# Fitting a nanobody to bacterial BauB

We began with a nanobody that lay across a patch of strands and loops on its target, the bacterial beta-alanine degradation protein BauB, touching it with the framework as well as all three CDR loops.

The target: MQRNKAKSEVQVDNQQVRITKYIFQPDDETGMHKHEYDYVITPIIGGNILLIDAKENKNDAILIASESYFRRAGVEHNVINKSSKVLIFVEIELKK

The starting nanobody: EVQLVESGGGLVQAGGSLRLSCVASGIDLSYDNLAWYRQPPGNERDWVATIGVLSTKYADSVKGRFTVSRDNAKNTLYLQMNSLEPEDTATYYCWDMADDIWGQGTLVTVSS

Predicted complex (target, then binder):
């Protein structure tokens, strides 16, 4: 099965930060990617996600609207919207 | 070396209580978003609870019975489980969301 990619909208990109809004329809994915910067995720519309790491380990997680969290650089994963509704989060990358 | 180690699991009768601990080494859990997940035998891993700096959230199935807490001085995440039911039988895992690190799990068995 081939999934569609989440839509992305760069909101800010300067020397300090890059801020991107991601919009996932049900079953949309980011594709496997590795984060070069530390980053914050702020869910706008939450839901169940499936996280697949570079070793193909699968872990279910939940994004909760307005509950931001921090992730360190080096995370490599594919993020999939496993809810039946649109899922939206804002990613804030910290360039230093 | 970075690791998370869960403990406190075991066999308990329905209605009983257990307190799980998750101790980190090699990383500082302070201010990280942390979570408990569980995997019932033969099933997928389910979310149990998440703790941030100022908030806690719980799955509906555990609200009012389970309490997540943290002790930053001990670098430890806790899960207090009260009024346990056979459906709570699972291997319980802690997750450091910032570092994307999971523990190895601790088995909880609730007998009727």
């Amino acid at each position: 099965m081939q999934r569609n990619k989440a839509k992305s909208e760069v909101q800010v990109d300067n020397q300090q930060v890059r801020i991107t809004k991601y919009i996932f329809q049900p079953d949309d994915e980011t594709g496997m990617h590795k984060h070069e910067y530390d980053y914050v995720i702020t869910p706008i519309i939450g839901g169940n996600i499936l996280l697949i790491d570079a070793k193909e380990n699968k872990n279910d997680a939940i994004l909760i609207a307005s509950e931001s969290y921090f992730r360190r650089a080096g995370v490599e994963h594919n993020v999939i919207n496993k809810s039946s509704k649109v899922l939206i989060f804002v990613e804030i990358e910290l360039k230093k | 070396e970075v690791q998370l180690v869960e403990s406190g699991g075991g066999l308990v009768q329905a209605g009983g209580s257990l307190r799980l601990s998750c101790v980190a080494s090699g990383i500082d859990l302070s201010y990280d978003n942390l979570a408990w997940y569980r995997q019932p035998p033969g099933n997928e891993r389910d979310w149990v609870a998440t703790i941030g700096v100022l908030s806690t959230k719980y799955a509906d199935s555990v609200k009012g019975r389970f309490t997540v807490s943290r002790d930053n001085a001990k670098n430890t995440l806790y899960l207090q489980m009260n009024s346990l039911e056979p459906e709570d039988t699972a291997t319980y895992y802690c997750w450091d969301m910032a570092d994307d690190i999971w523990g190895q799990g601790t088995l909880v068995t609730v007998s009727s």

Every structure and outcome here was computed, and none was measured. Numbering runs sequentially along each chain, not by an antibody scheme.

From the binder's framework, Tyr37 hydrogen-bonded to the backbone of target Asp60 and Ile62, and Trp47 leaned on target Ile62 and Ile64. In CDR1, Asn33 touched target Tyr69. In CDR2, Ser55 hydrogen-bonded to target Glu67, and Lys57 lay against target Ile64 and Glu67. CDR3 ran along target Tyr69 to Arg72, where binder Asp99 and Asp100 formed salt bridges with target Arg72 and Arg71, respectively.

A script chose the mutations, and each candidate was compared with the parent sequence, meaning the best design up to that point.

## 1. S55V and D100S

The first candidate paired S55V in CDR2 with D100S in CDR3, and the predicted effect was negative. The model could no longer place the binder reliably. Valine lacks the hydroxyl that had bonded to target Glu67, and serine lacks the charge that had paired with target Arg71. Either loss could have mattered.

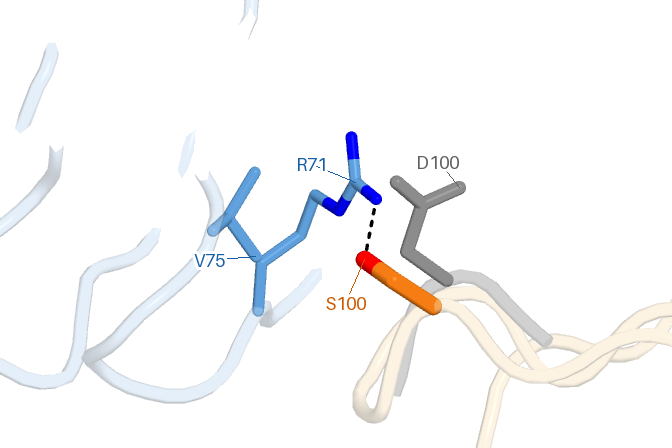
D100S near target Arg71 and Val75, with the old side chain in gray, the new one in orange and target residues in blue. Each close-up shows one of several predicted models, with close polar atoms joined by dashes; a bond that most other predictions lack is treated as absent in the text.

## 2. S55I

With S55I alone, predicted affinity fell. Again, no dependable complex emerged. Isoleucine's branched hydrocarbon cannot replace serine's hydrogen bond to target Glu67, which suggested that this loop of the target preferred a polar partner.

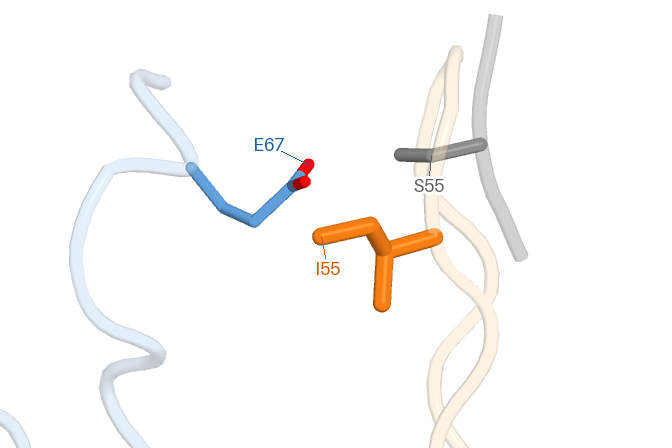
S55I beside target Glu67.

## 3. A98Y

A98Y, in CDR3, made the nanobody far less likely to bind, by the model. Alanine had rested against target Phe70 and shared a backbone hydrogen bond with target Arg72. With tyrosine, the binder's position became uncertain. Where two backbones came so close, there was probably too little room for a ring.

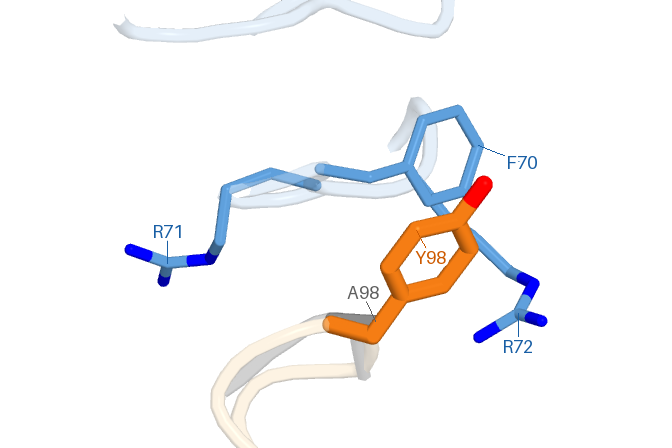
A98Y laid onto the earlier design's pose, with target Phe70, Arg71 and Arg72.

## 4. N33Q and S55Q

Next came N33Q in CDR1 with S55Q in CDR2, and predicted affinity rose. Binder Gln33 still touched target Tyr69. Binder Gln55 lay against target Ile64 and Glu67, hydrogen-bonded to the backbone of target Ala65, and used its own backbone to bond to target Glu67.

The binder shifted, so that the backbones of its Val53 and Leu54 also bonded to target Glu67. Its Tyr37 lost some contacts, while its Glu44 moved clear of the like-charged target Asp60. Glutamine's longer polar reach plausibly helped, though the two mutations came as a pair. Both entered the parent sequence.

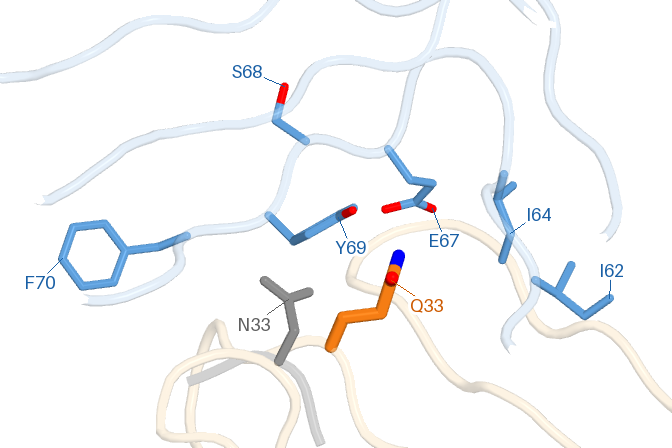
N33Q among target residues including Glu67, Ser68 and Tyr69.

## 5. Q55S and M97Q

Combining the reversal Q55S with M97Q in CDR3 had a negative predicted effect. Serine recovered its bond to target Glu67, but the wider CDR2 network, including the backbone bonds from binder Val53 and Leu54, disappeared. Binder Gln97 kept methionine's contacts with target Tyr69 and Arg71. That pointed toward position 55 as the cause, without clearing M97Q.

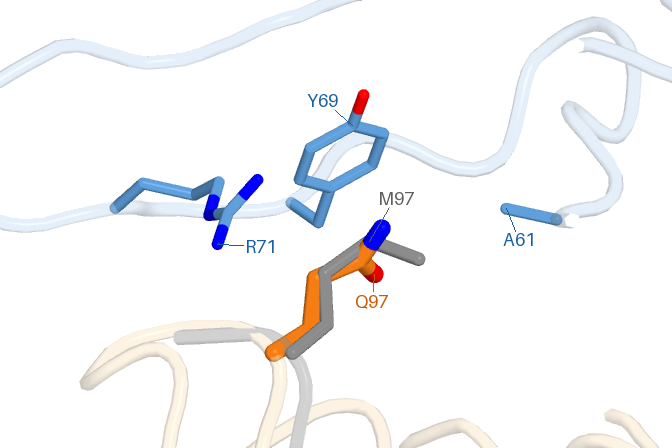
M97Q with target Ala61, Tyr69 and Arg71.

## 6. D100E

Predicted affinity fell with D100E, in CDR3. Glutamate kept aspartate's salt bridge to target Arg71 and also lay against that residue, so the contacts did not explain the decline. Keeping the charge was not enough to make this a harmless swap.

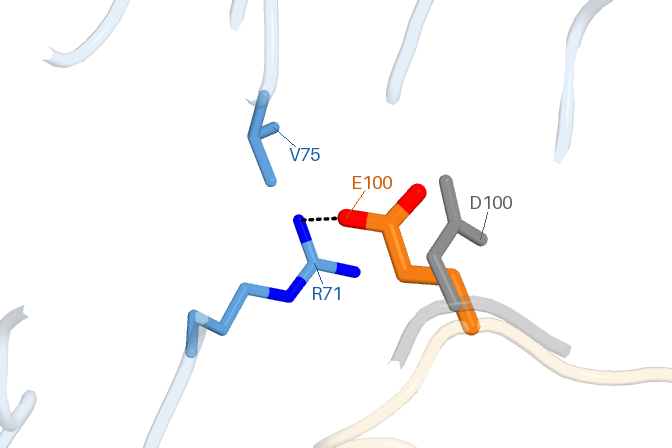
D100E near target Arg71 and Val75.

## 7. A98S

The A98S candidate was more likely to bind, by the model. In the parent sequence, this CDR3 alanine by now only grazed the target. Serine hydrogen-bonded to the backbone of target Phe70, and its own backbone bonded to target Arg71. Elsewhere, binder Thr50 gained contact with target Ile64, and binder Leu54 stopped leaning on target Glu67. A hydroxyl apparently offered a useful bond for little added bulk, and A98S was carried forward.

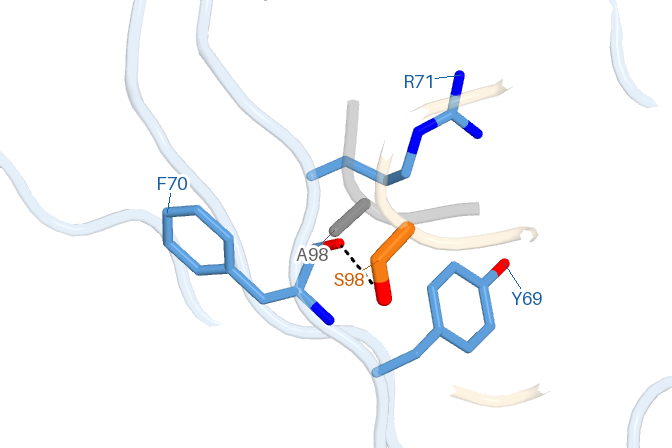
A98S alongside target Tyr69, Phe70 and Arg71.

## 8. L54Y

L54Y, in CDR2, left predicted affinity essentially unchanged. Tyrosine kept leucine's backbone bond to target Glu67 and also settled against that residue. Meanwhile, binder Thr50 lost touch with target Ile64, and binder Ser98 lost its bond to target Phe70. The gain and losses may have cancelled, and leucine stayed.

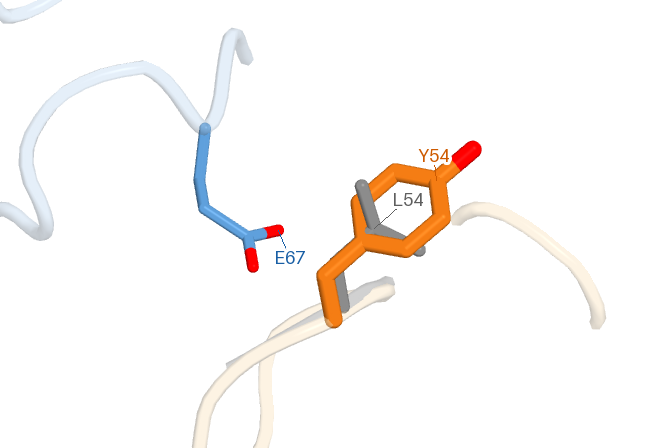
L54Y beside target Glu67.

## 9. K57W

For K57W, also in CDR2, the predicted effect was strongly negative. Lysine had rested on target Ile64, whereas tryptophan left the model without a trustworthy arrangement. Lysine offers a flexible hydrocarbon stem with a charged tip, and a rigid double ring may have been unable to fill the same role.

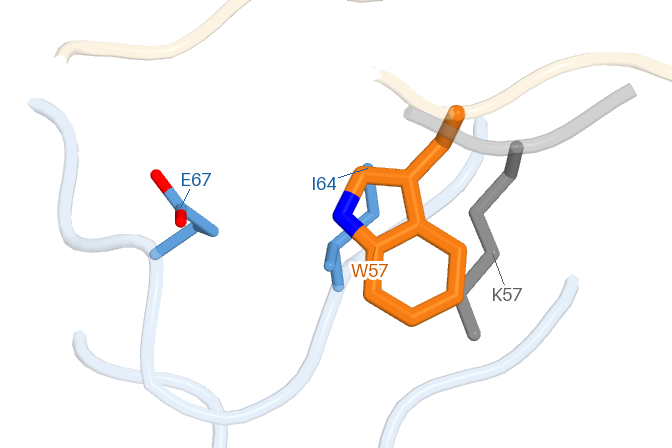
K57W with target Ile64 and Glu67.

## 10. L54D and S98L

Together, L54D in CDR2 and S98L in CDR3 lowered predicted affinity. Binder Asp54 kept the backbone bond to target Glu67 but put a second negative charge beside it. Binder Leu98 touched target Phe70 while giving up serine's hydrogen bonds. Those lost bonds were a plausible cost, although the two mutations could not be judged separately.

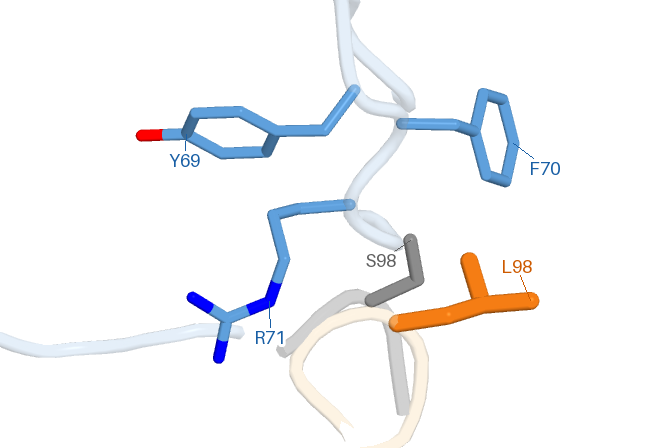
S98L alongside target Tyr69, Phe70 and Arg71.

## 11. L54M and S98N

At the same positions, L54M with S98N had a neutral predicted effect. Methionine preserved the backbone bond to target Glu67. Asparagine traded serine's hydrogen bonds for contact with target Tyr69, and binder Asp100 came to lie against target Arg71. The new contacts may have made up for the old ones. Neither mutation was kept.

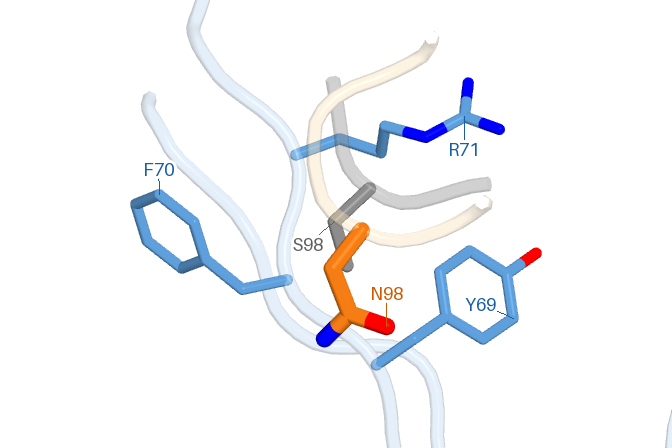
S98N with target Tyr69, Phe70 and Arg71.

## 12. G52M and Q55K

Two CDR2 mutations, G52M and Q55K, made this candidate less likely to bind, by the model. Methionine, like the glycine before it, only brushed the target. Lysine held no lasting contact, where glutamine had engaged the target loop from Ile64 through Glu67.

The binder moved, its Asp32 gaining a salt bridge to target Arg72 and its Tyr37 losing hold of target Asp60. Losing glutamine's network seemed the likelier cause, but added bulk at position 52 could have contributed.

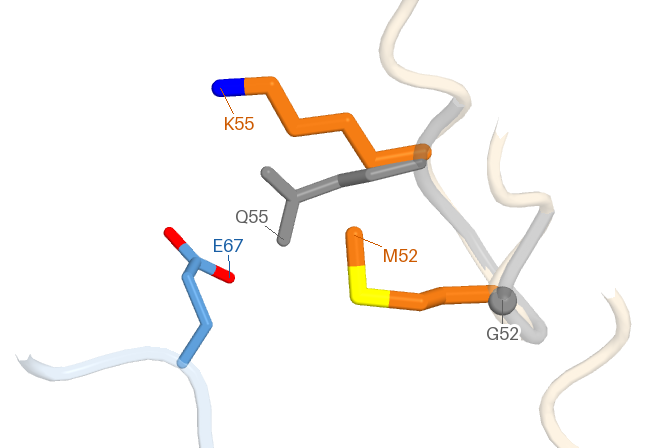
Q55K and G52M near target Glu67, with the old binder laid onto the new pose.

## 13. K57N

Predicted affinity fell sharply with K57N. The CDR2 lysine that had touched target Ile64 was gone, and the model could not settle on a complex. Both a short polar residue and a large aromatic one had now fared badly here, suggesting a need for lysine's flexible reach, its charge, or both.

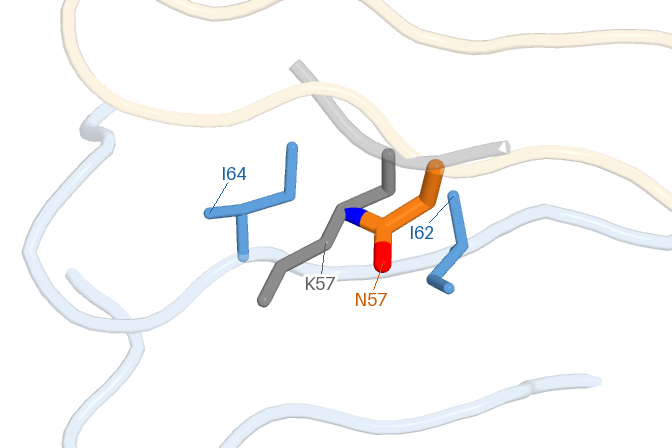
K57N near target Ile62 and Ile64.

## 14. D99E

D99E, in CDR3, had a positive predicted effect. By this stage, aspartate no longer held its original salt bridge to target Arg72. Glutamate restored that pairing, probably because its extra methylene spanned the gap. Binder Asp100 also gained contact with target Arg71, while binder Tyr37 lost some with target Asp60. The same lengthening that had hurt at position 100 helped next door, and D99E joined the parent sequence.

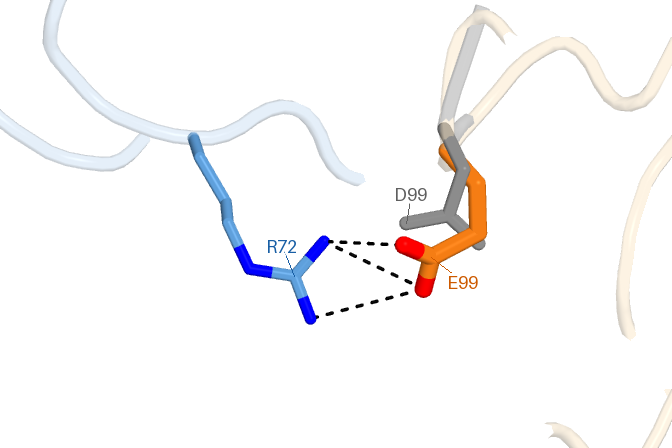
D99E beside target Arg72.

## 15. Q33R

With Q33R in CDR1, predicted affinity dropped steeply. Glutamine had bonded to the backbone of target Glu67 and Ser68 and lain against target Glu67 and Tyr69. Arginine kept those bonds and added a salt bridge to target Glu67, but lost the contact with target Tyr69. These changes hardly explained so large a fall, and they showed that a new salt bridge need not improve a prediction.

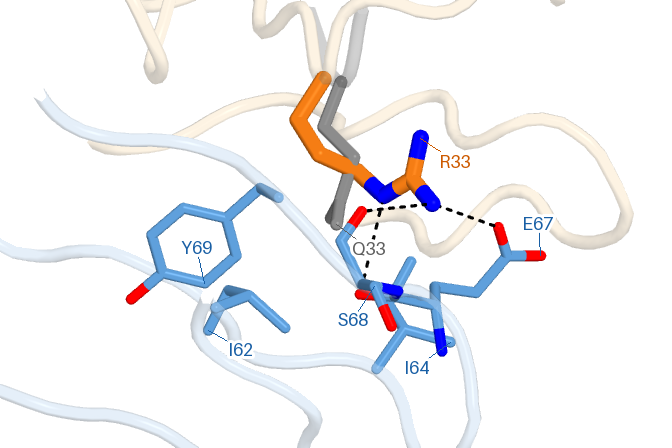
Q33R among target residues including Glu67, Ser68 and Tyr69.

## 16. L29I and L54E

Pairing L29I in CDR1 with L54E in CDR2 raised predicted affinity. Binder position 29 had no persistent target contact before or after. Binder Glu54 kept the backbone bond to target Glu67 while bringing a like charge close to it, which would normally be unfavorable. The contacts offered no explanation, and neither mutation could take sole credit. Both were carried forward.

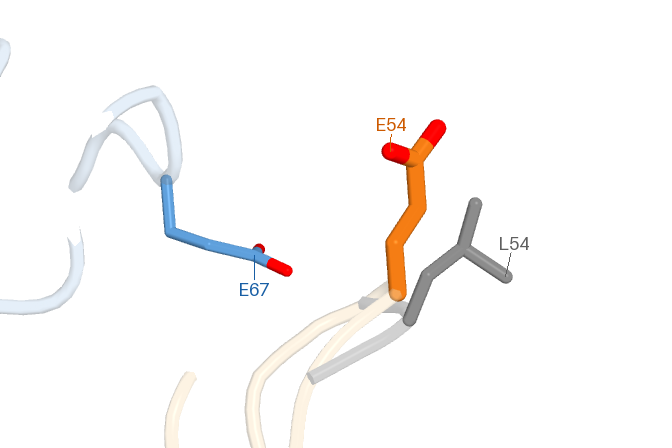
L54E beside target Glu67.

## 17. S98A

The CDR3 reversal S98A made binding less likely, by the model. Serine's hydrogen bond to the backbone of target Phe70 vanished, and alanine only skimmed target Phe70 and Arg71. This mirrored candidate 7 and supported a role for the hydroxyl, so serine stayed.

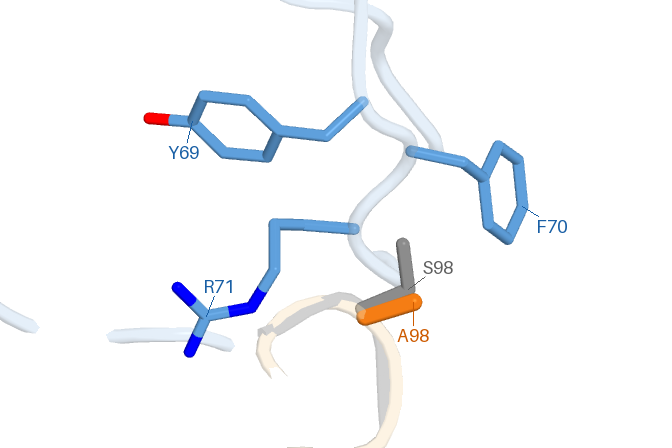
S98A alongside target Tyr69, Phe70 and Arg71.

## What this target asked of a binder

The best design was candidate 16, which carried L29I, N33Q, L54E, S55Q, A98S and D99E. Its interface was modelled with confidence, and it was predicted to be far more likely to bind than the starting nanobody.

Its sequence: EVQLVESGGGLVQAGGSLRLSCVASGIDISYDQLAWYRQPPGNERDWVATIGVEQTKYADSVKGRFTVSRDNAKNTLYLQMNSLEPEDTATYYCWDMSEDIWGQGTLVTVSS

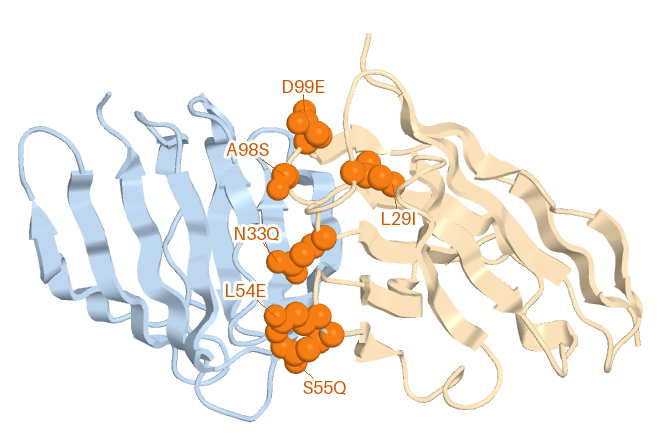
The whole final complex, with the target in pale blue, the binder in pale orange and side chains that differ from the start as orange spheres.

Along the target loop from Ile64 to Ser68, the predictions favored neutral hydrogen-bonding partners. Binder Gln33 and Gln55 reached the target's backbone, while the binder's own backbone at positions 53 to 55 held target Glu67. That may be why position 54 tolerated several different side chains. Nearby, binder Lys57 lay across target Ile62 and Ile64, and both replacements for it were heavily penalized.

Along target Tyr69 to Arg72, the predictions favored a small polar serine at binder position 98, followed by acids of particular lengths: glutamate at 99 for target Arg72, and aspartate at 100 for target Arg71. Binder Tyr37, Trp47, Trp95, Met97 and Trp102 completed the modelled interface with mostly aromatic contacts, though none was tested on its own.

The predictions argued against arginine at binder position 33, branched hydrophobic residues at 55, and a bulky ring or the loss of the hydroxyl to alanine at 98. Overall, they favored polar side chains whose length matched the distance to their partners on the target.